# Substitutions in a minibinder against a Burkholderia bacteriophage protein

The binder covers a largely helical surface of its target, a bacteriophage protein from Burkholderia. Alanine and leucine dominate this surface, and the target's N-terminal loop runs along one edge.

Target sequence: MRIWTLSEEAEHLAERFRGVPNRKEFATDNSIPGGDAMVYQHITAKRPIGREAAIAYAKAFGCGLEEISPRIALEVMAAAALVGNSKVVNDVAHESTSEKSQKLSPESRALITAIIDADNNGLGAEAFKVLRQTLRLFRGDDQQRLVRGGIEDADH

Starting binder, 76 residues: SNENMKRLLKLAEKYLPEEEIEKLRKIDKKYDKAYEEYLRKKPKPGSPEDKKARAEMQKIVLEFVIVILKYPMENQ

This is the structural model for those sequences.
């Protein structure tokens, strides 16, 4: 298996939607971001499938995120790996406190340090753009579900 | 250990070319060594040794993640 091109992602999604009798109703019932208009753009390759939409499609079709987009599945799991490690390491070093850091979670501080180190070692702007975009997936309830799986496994 | 990193490696093995997988396996072993050393030394929480070990482990996870995230960007 390999990472799909964006056109291949669209073709696979279109195939799934061929089994859907009423696409507009499906998009509404499953709260697909951007509704049927966005589904049209995704299945015709006019717009790449976004992370929020991919999660909604996987939930709606009852399949793994990698069955919608291997690219997005890797991105989402990468964020979970970063968050999971920060949590484990921070629990061990709980004694350390700082007044200037009081408003930031320990996970945030550890990630900031790692990002600074990566920048010093030549990580390019495009990789940081992907990291920023990946973090947007972790807003709201969906973040809790994705991170919950990783945190529980990492803490055990 | 970082179970999400292990799950991520398994997922990557399905979709990335072997050259990238070999890089990831080396980084995964590097993480395992750092984690085992951390557990063996049991540095006092909050000490300079603890902070250095924690930063090293997180840097290794970021190195791993960067290999994966850069690949789709460079090959789409």

All structures and binding outcomes here are computed, not measured. Each round modifies the incumbent, the best design so far, and substitutions always refer to the binder.

## Round 1: E3D

Were the binder to carry E3D, how would it fare against the target?

Likely on par with the incumbent, which stays. Neither acidic side chain makes a lasting target contact from this spot in helix 1.

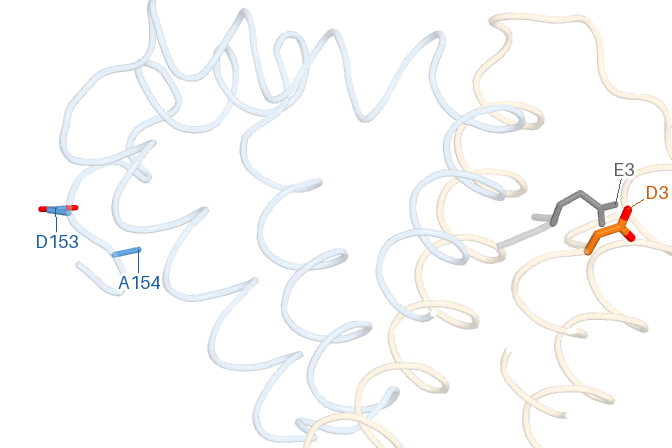
E3D near target Asp153 and Ala154, with the old side chain gray, the new one orange and target residues blue. These views use one predicted model apiece and draw its polar contacts as dashes; the text goes by what most predictions agree on, which may be fewer bonds.

## Round 2: Q58H

How does Q58H affect the favorability of binding?

It is predicted to be about unchanged, and the incumbent stays. Histidine in helix 3 keeps glutamine's hydrogen bond to target Asn85 but loses the one to the Leu82 backbone. The pose shifts and histidine meets target Ser86, so gains may offset losses.

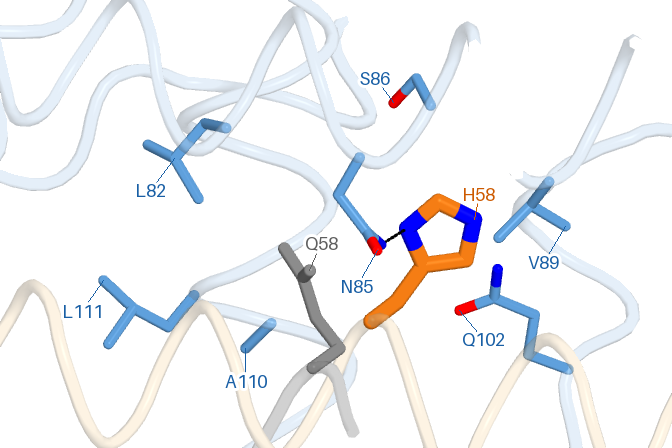
Q58H with target Leu82, Asn85 and Ser86.

## Round 3: Y71S

Does Y71S favor or disfavor binding?

Neither, by prediction, so it is not kept. Serine gives up tyrosine's packing against target Ile3, suggesting that this particular contact contributes little.

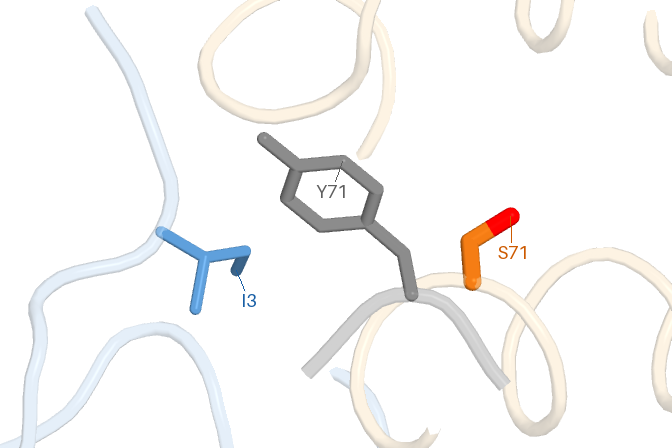
Y71S with target Ile3.

## Round 4: R54S

Up, down or flat: where does R54S take binding?

Flat, as computed, and arginine stays. Both side chains rest against target Val89 from helix 3, so the positive charge seems dispensable.

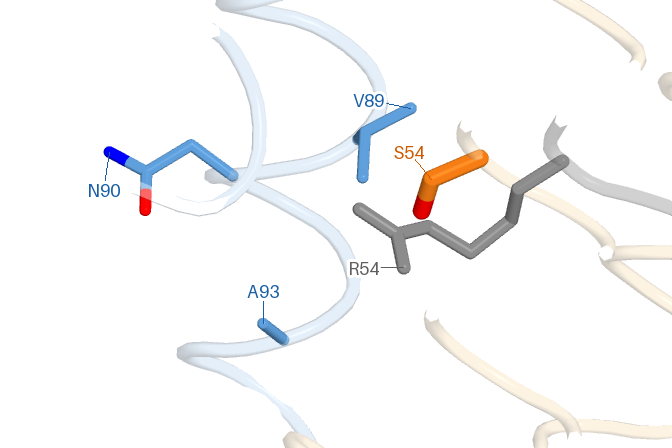
R54S with target Val89, Asn90 and Ala93.

## Round 5: L8I

Is binding stronger or weaker with L8I?

Far weaker, by prediction. Binder Leu8, in helix 1, nestles among target Leu74, Met77 and Ala78, whereas the variant cannot be placed reliably. Isoleucine is similarly hydrophobic but branches nearer the backbone, so shape or helix preference probably matters.

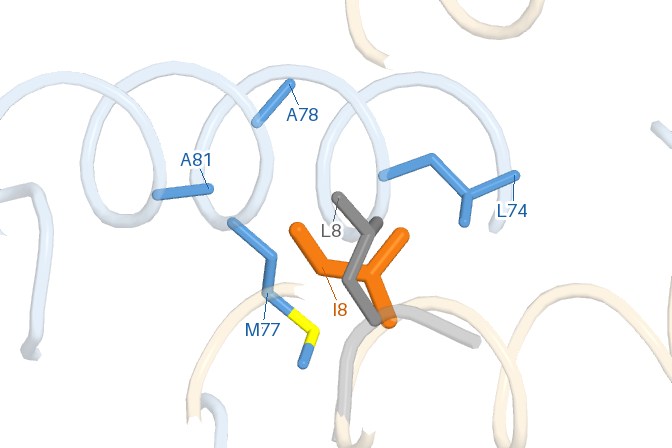
L8I with target Leu74, Met77 and Ala78.

## Round 6: L8K, Y38F, L62I

How would a binder carrying L8K, Y38F and L62I fare?

Likely far worse than the incumbent, with no dependable binding arrangement. Originally, binder Tyr38 in helix 2 touches target Val92, and binder Leu62 in helix 3 touches target Leu82 and Ala114. A charge in Leu8's nonpolar site is a plausible cause, but no substitution is isolated.

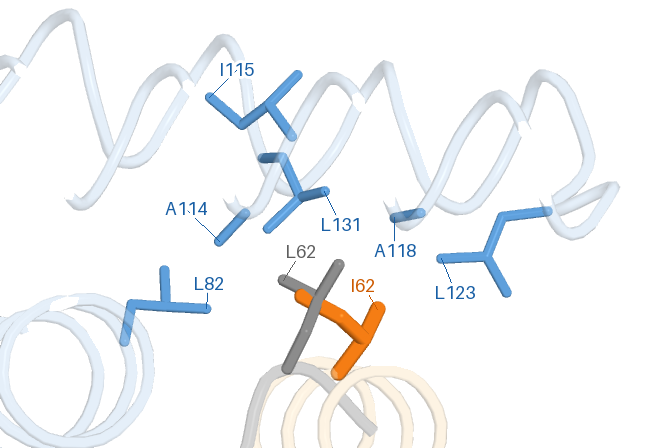
L62I with target Leu82, Ala114 and Leu131.

## Round 7: E3D, R7I, A12E

What do E3D, R7I and A12E do to the favorability of binding?

It is predicted to fall sharply, leaving the complex uncertain. In the incumbent's helix 1, Arg7 only grazes target Met77, and Ala12 grazes target Leu74. E3D alone is neutral, so suspicion falls on the others, perhaps on placing glutamate beside a nonpolar patch.

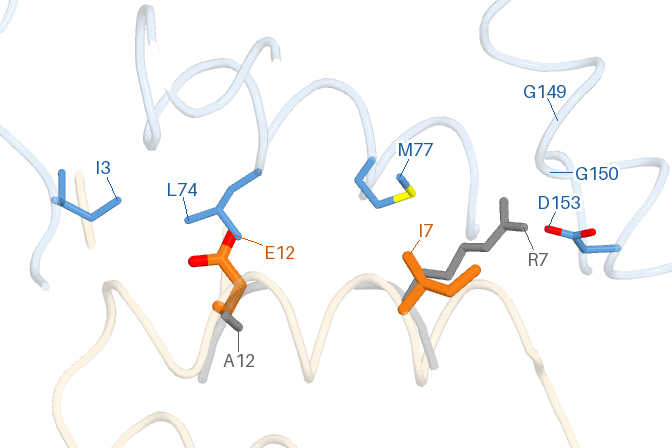
R7I and A12E, overlaid on the incumbent's pose, with target Leu74 and Met77.

## Round 8: L62W

Is binding favored or disfavored by L62W?

It is predicted to be disfavored. Leucine fits against target Leu82 and Ala114, while the tryptophan variant finds no convincing placement. Its large ring may crowd the space between these target helices.

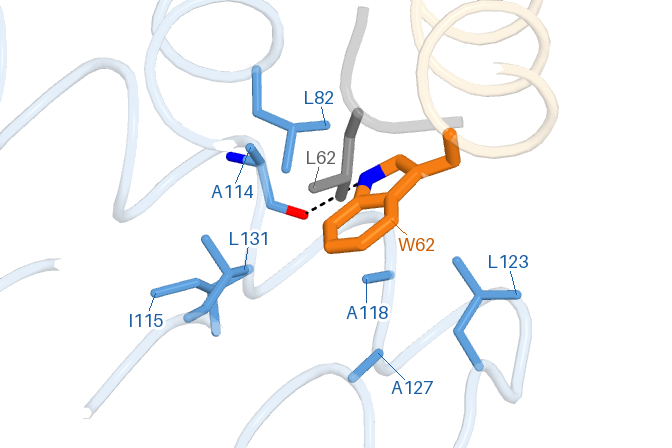
L62W with target Leu82, Ala114 and Leu123.

## Round 9: D50E, R54E, I66V

Do D50E, R54E and I66V send binding up, down or neither?

Up, by prediction, and this becomes the incumbent. Along helix 3, position 50 loses a faint contact with target Ala93, while positions 54 and 66 still meet target Val89 and Leu123, respectively. Binder Gln58 gains packing against target Ala114. These small changes do not clearly explain the gain or single out a substitution.

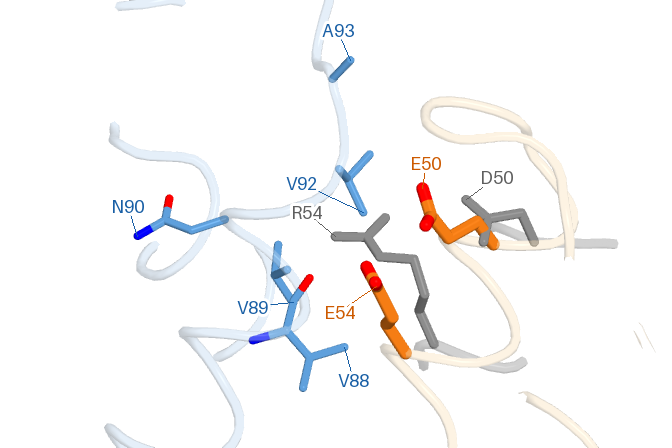
R54E and D50E with target Val89, Val92 and Ala93.

## Round 10: K70M

Which word fits binding with K70M, stronger or weaker?

Weaker, by a large predicted margin. The incumbent's Lys70, in helix 3, lies against target Ala127, and the variant has no trustworthy pose. Methionine could offer similar packing, so the lost charge may matter, though the contacts do not establish this.

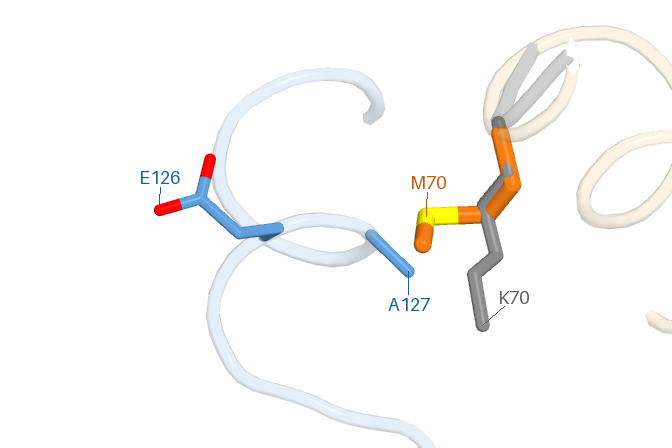
K70M, overlaid on the incumbent's pose, with target Glu126 and Ala127.

## Round 11: N2L

Were the binder to carry N2L, how would it compare with the incumbent?

Likely far worse. Asn2, in the binder's opening loop, hydrogen-bonds to the backbone of target Ala81. Leucine's side chain cannot form such a bond, which may be why no clear binding mode emerges.

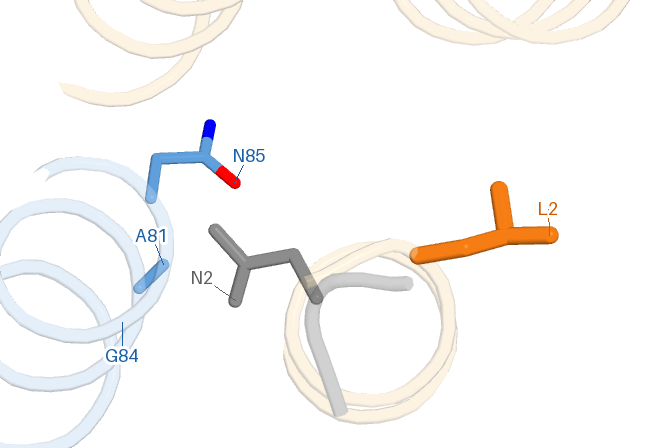
N2L with target Ala81, Gly84 and Asn85.

## Round 12: M73F

How does the favorability of binding respond to M73F?

It holds about level in the prediction, so methionine stays. This helix 3 position trades target Glu126 and Val130 for Arg71, while binder Gln58 loses packing against target Asn85. The exchange appears roughly even.

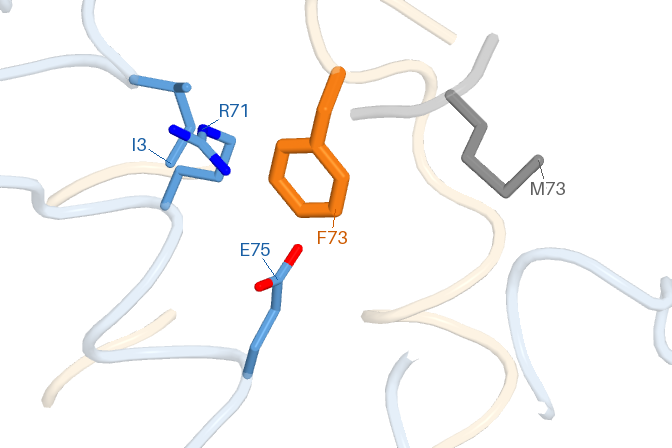
M73F, with the old binder overlaid on the new pose, near target Ile3, Arg71 and Glu75.

## Round 13: Y15V, G46L, E54M

Do Y15V, G46L and E54M favor or disfavor binding?

They are predicted to disfavor it heavily, and the variant's placement is unreliable. Binder Tyr15, in helix 1, contacts target Met1, Arg2, Glu66 and Pro70 and shares a backbone hydrogen bond with target Ile3. Binder Gly46, in a loop, has no regular partner, and Glu54 meets target Val89. Losing the broad ring is the likeliest cause, but is not tested alone.

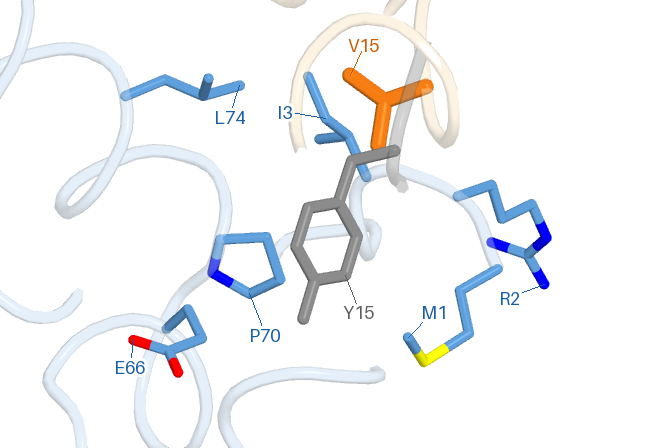
Y15V, overlaid on the incumbent's pose, with target Arg2, Ile3, Glu66 and Pro70.

## Round 14: L8I, L11V, K70W

Up, down or flat: how does binding move with L8I, L11V and K70W?

Far down, as computed, without a credible complex. Binder Leu11, in helix 1, reaches target Glu66, Ala73 and Leu74, which shorter valine might miss. However, L8I alone is very damaging, so the effects of the other substitutions remain unknown.

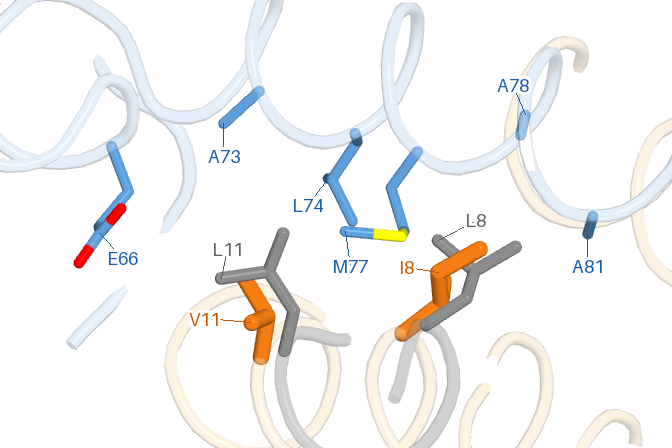
L8I and L11V, overlaid on the incumbent's pose, with target Ala73, Leu74 and Met77.

## Round 15: Q76W

Does Q76W make binding stronger or weaker?

Stronger, by prediction, and it joins the incumbent. The terminal glutamine by now only brushes the target's N-terminal segment and Arg71. Tryptophan hydrogen-bonds to the backbone of target Trp4 and lies against Thr5, Leu6, Glu9, Pro48 and Arg71. Its broad surface apparently outweighs the loss of binder Gln58's contact with target Ala114.

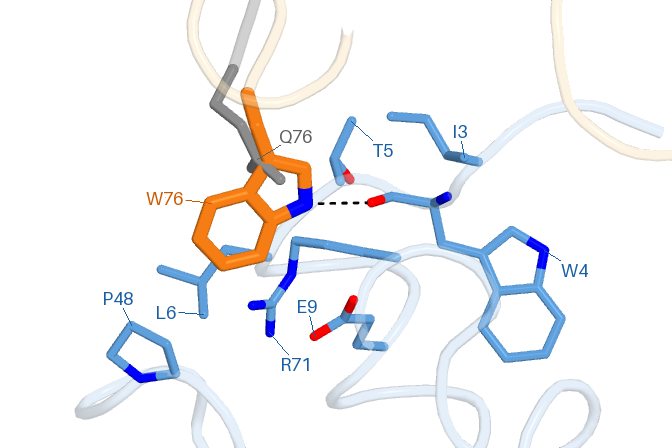
Q76W with target Trp4, Leu6, Pro48 and Arg71.

## Round 16: P72L

How would the binder fare with P72L?

Likely far better than the incumbent, which it replaces. Proline touches target Ile3, and leucine keeps that contact while reaching target Leu74 and Glu75. It probably buries more nonpolar surface, and restoring a backbone NH may steady the end of helix 3.

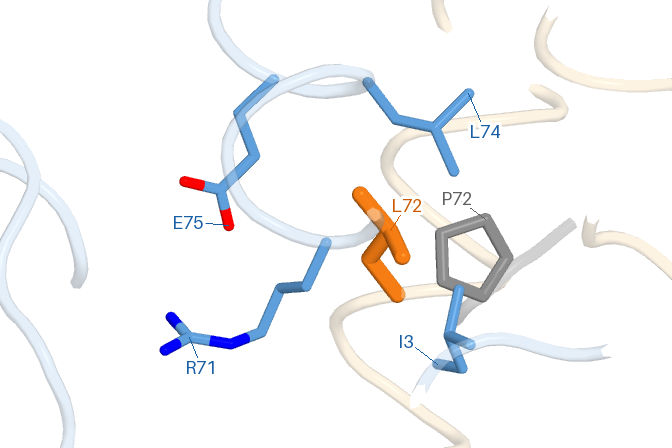
P72L with target Ile3, Leu74 and Glu75.

## Round 17: W76N

How is the favorability of binding affected by W76N?

It is predicted to go down, so tryptophan stays. Asparagine merely skims target Leu6 and Arg71, giving up the packing against Ile3 and Pro48 and the hydrogen bond to Trp4. Like glutamine, it seems too small and polar to cover this patch.

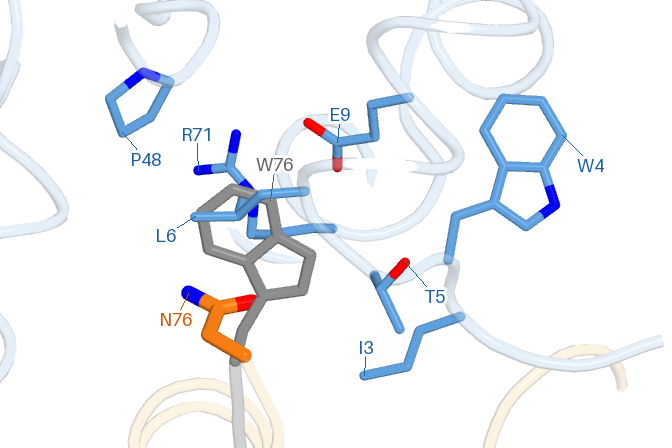
W76N with target Trp4, Leu6, Pro48 and Arg71.

## Round 18: L72F

Does L72F favor or disfavor binding?

It is predicted to disfavor it greatly, so leucine stays. Phenylalanine retains target Ile3, Leu74 and Glu75 and adds Arg71, but binder Leu11, Ile68 and Leu69 lose target Glu66, Leu74 and Glu75, respectively. The ring may overfill a site that proline underfills.

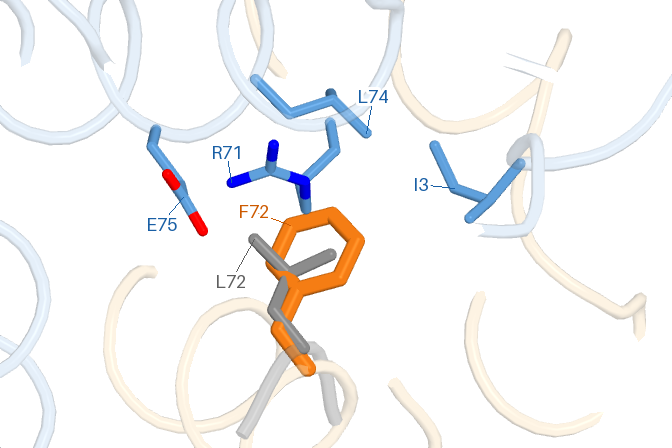
L72F with target Ile3, Arg71, Leu74 and Glu75.

## What this target wants from a binder

The best design comes from round 16. It carries D50E, R54E, I66V, P72L and Q76W, and is predicted to bind far better than the start, through a confidently modelled interface.

Final sequence: SNENMKRLLKLAEKYLPEEEIEKLRKIDKKYDKAYEEYLRKKPKPGSPEEKKAEAEMQKIVLEFVVVILKYLMENW

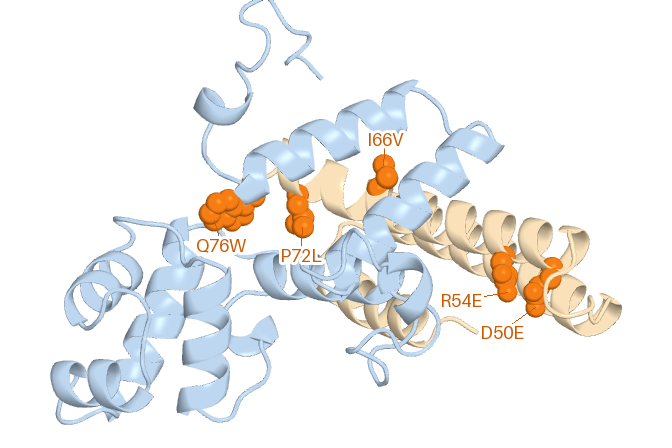
The final complex, with the target pale blue, the binder pale orange and side chains that differ from the start as orange spheres.

The predictions favor a closely fitted nonpolar core along the target helix bearing Leu74, Ala78 and Leu82, supplied by binder Leu8, Leu11, Val61, Leu62, Val65, Ile68 and Leu69. Near the target's N-terminus, they favor leucine at binder position 72, tryptophan at 76 and, less certainly, tyrosine at 15. They also favor keeping the binder's hydrogen-bonding Asn2 and its Lys70. Binder positions 3, 54, 58, 71 and 73 tolerate the single substitutions tried.

The predictions argue against isoleucine at 8, bulky rings at 62 or 72, proline at 72, small amides at 76 and nonpolar replacements at 2 or 70. Added bulk appears to help only where the target has room for it.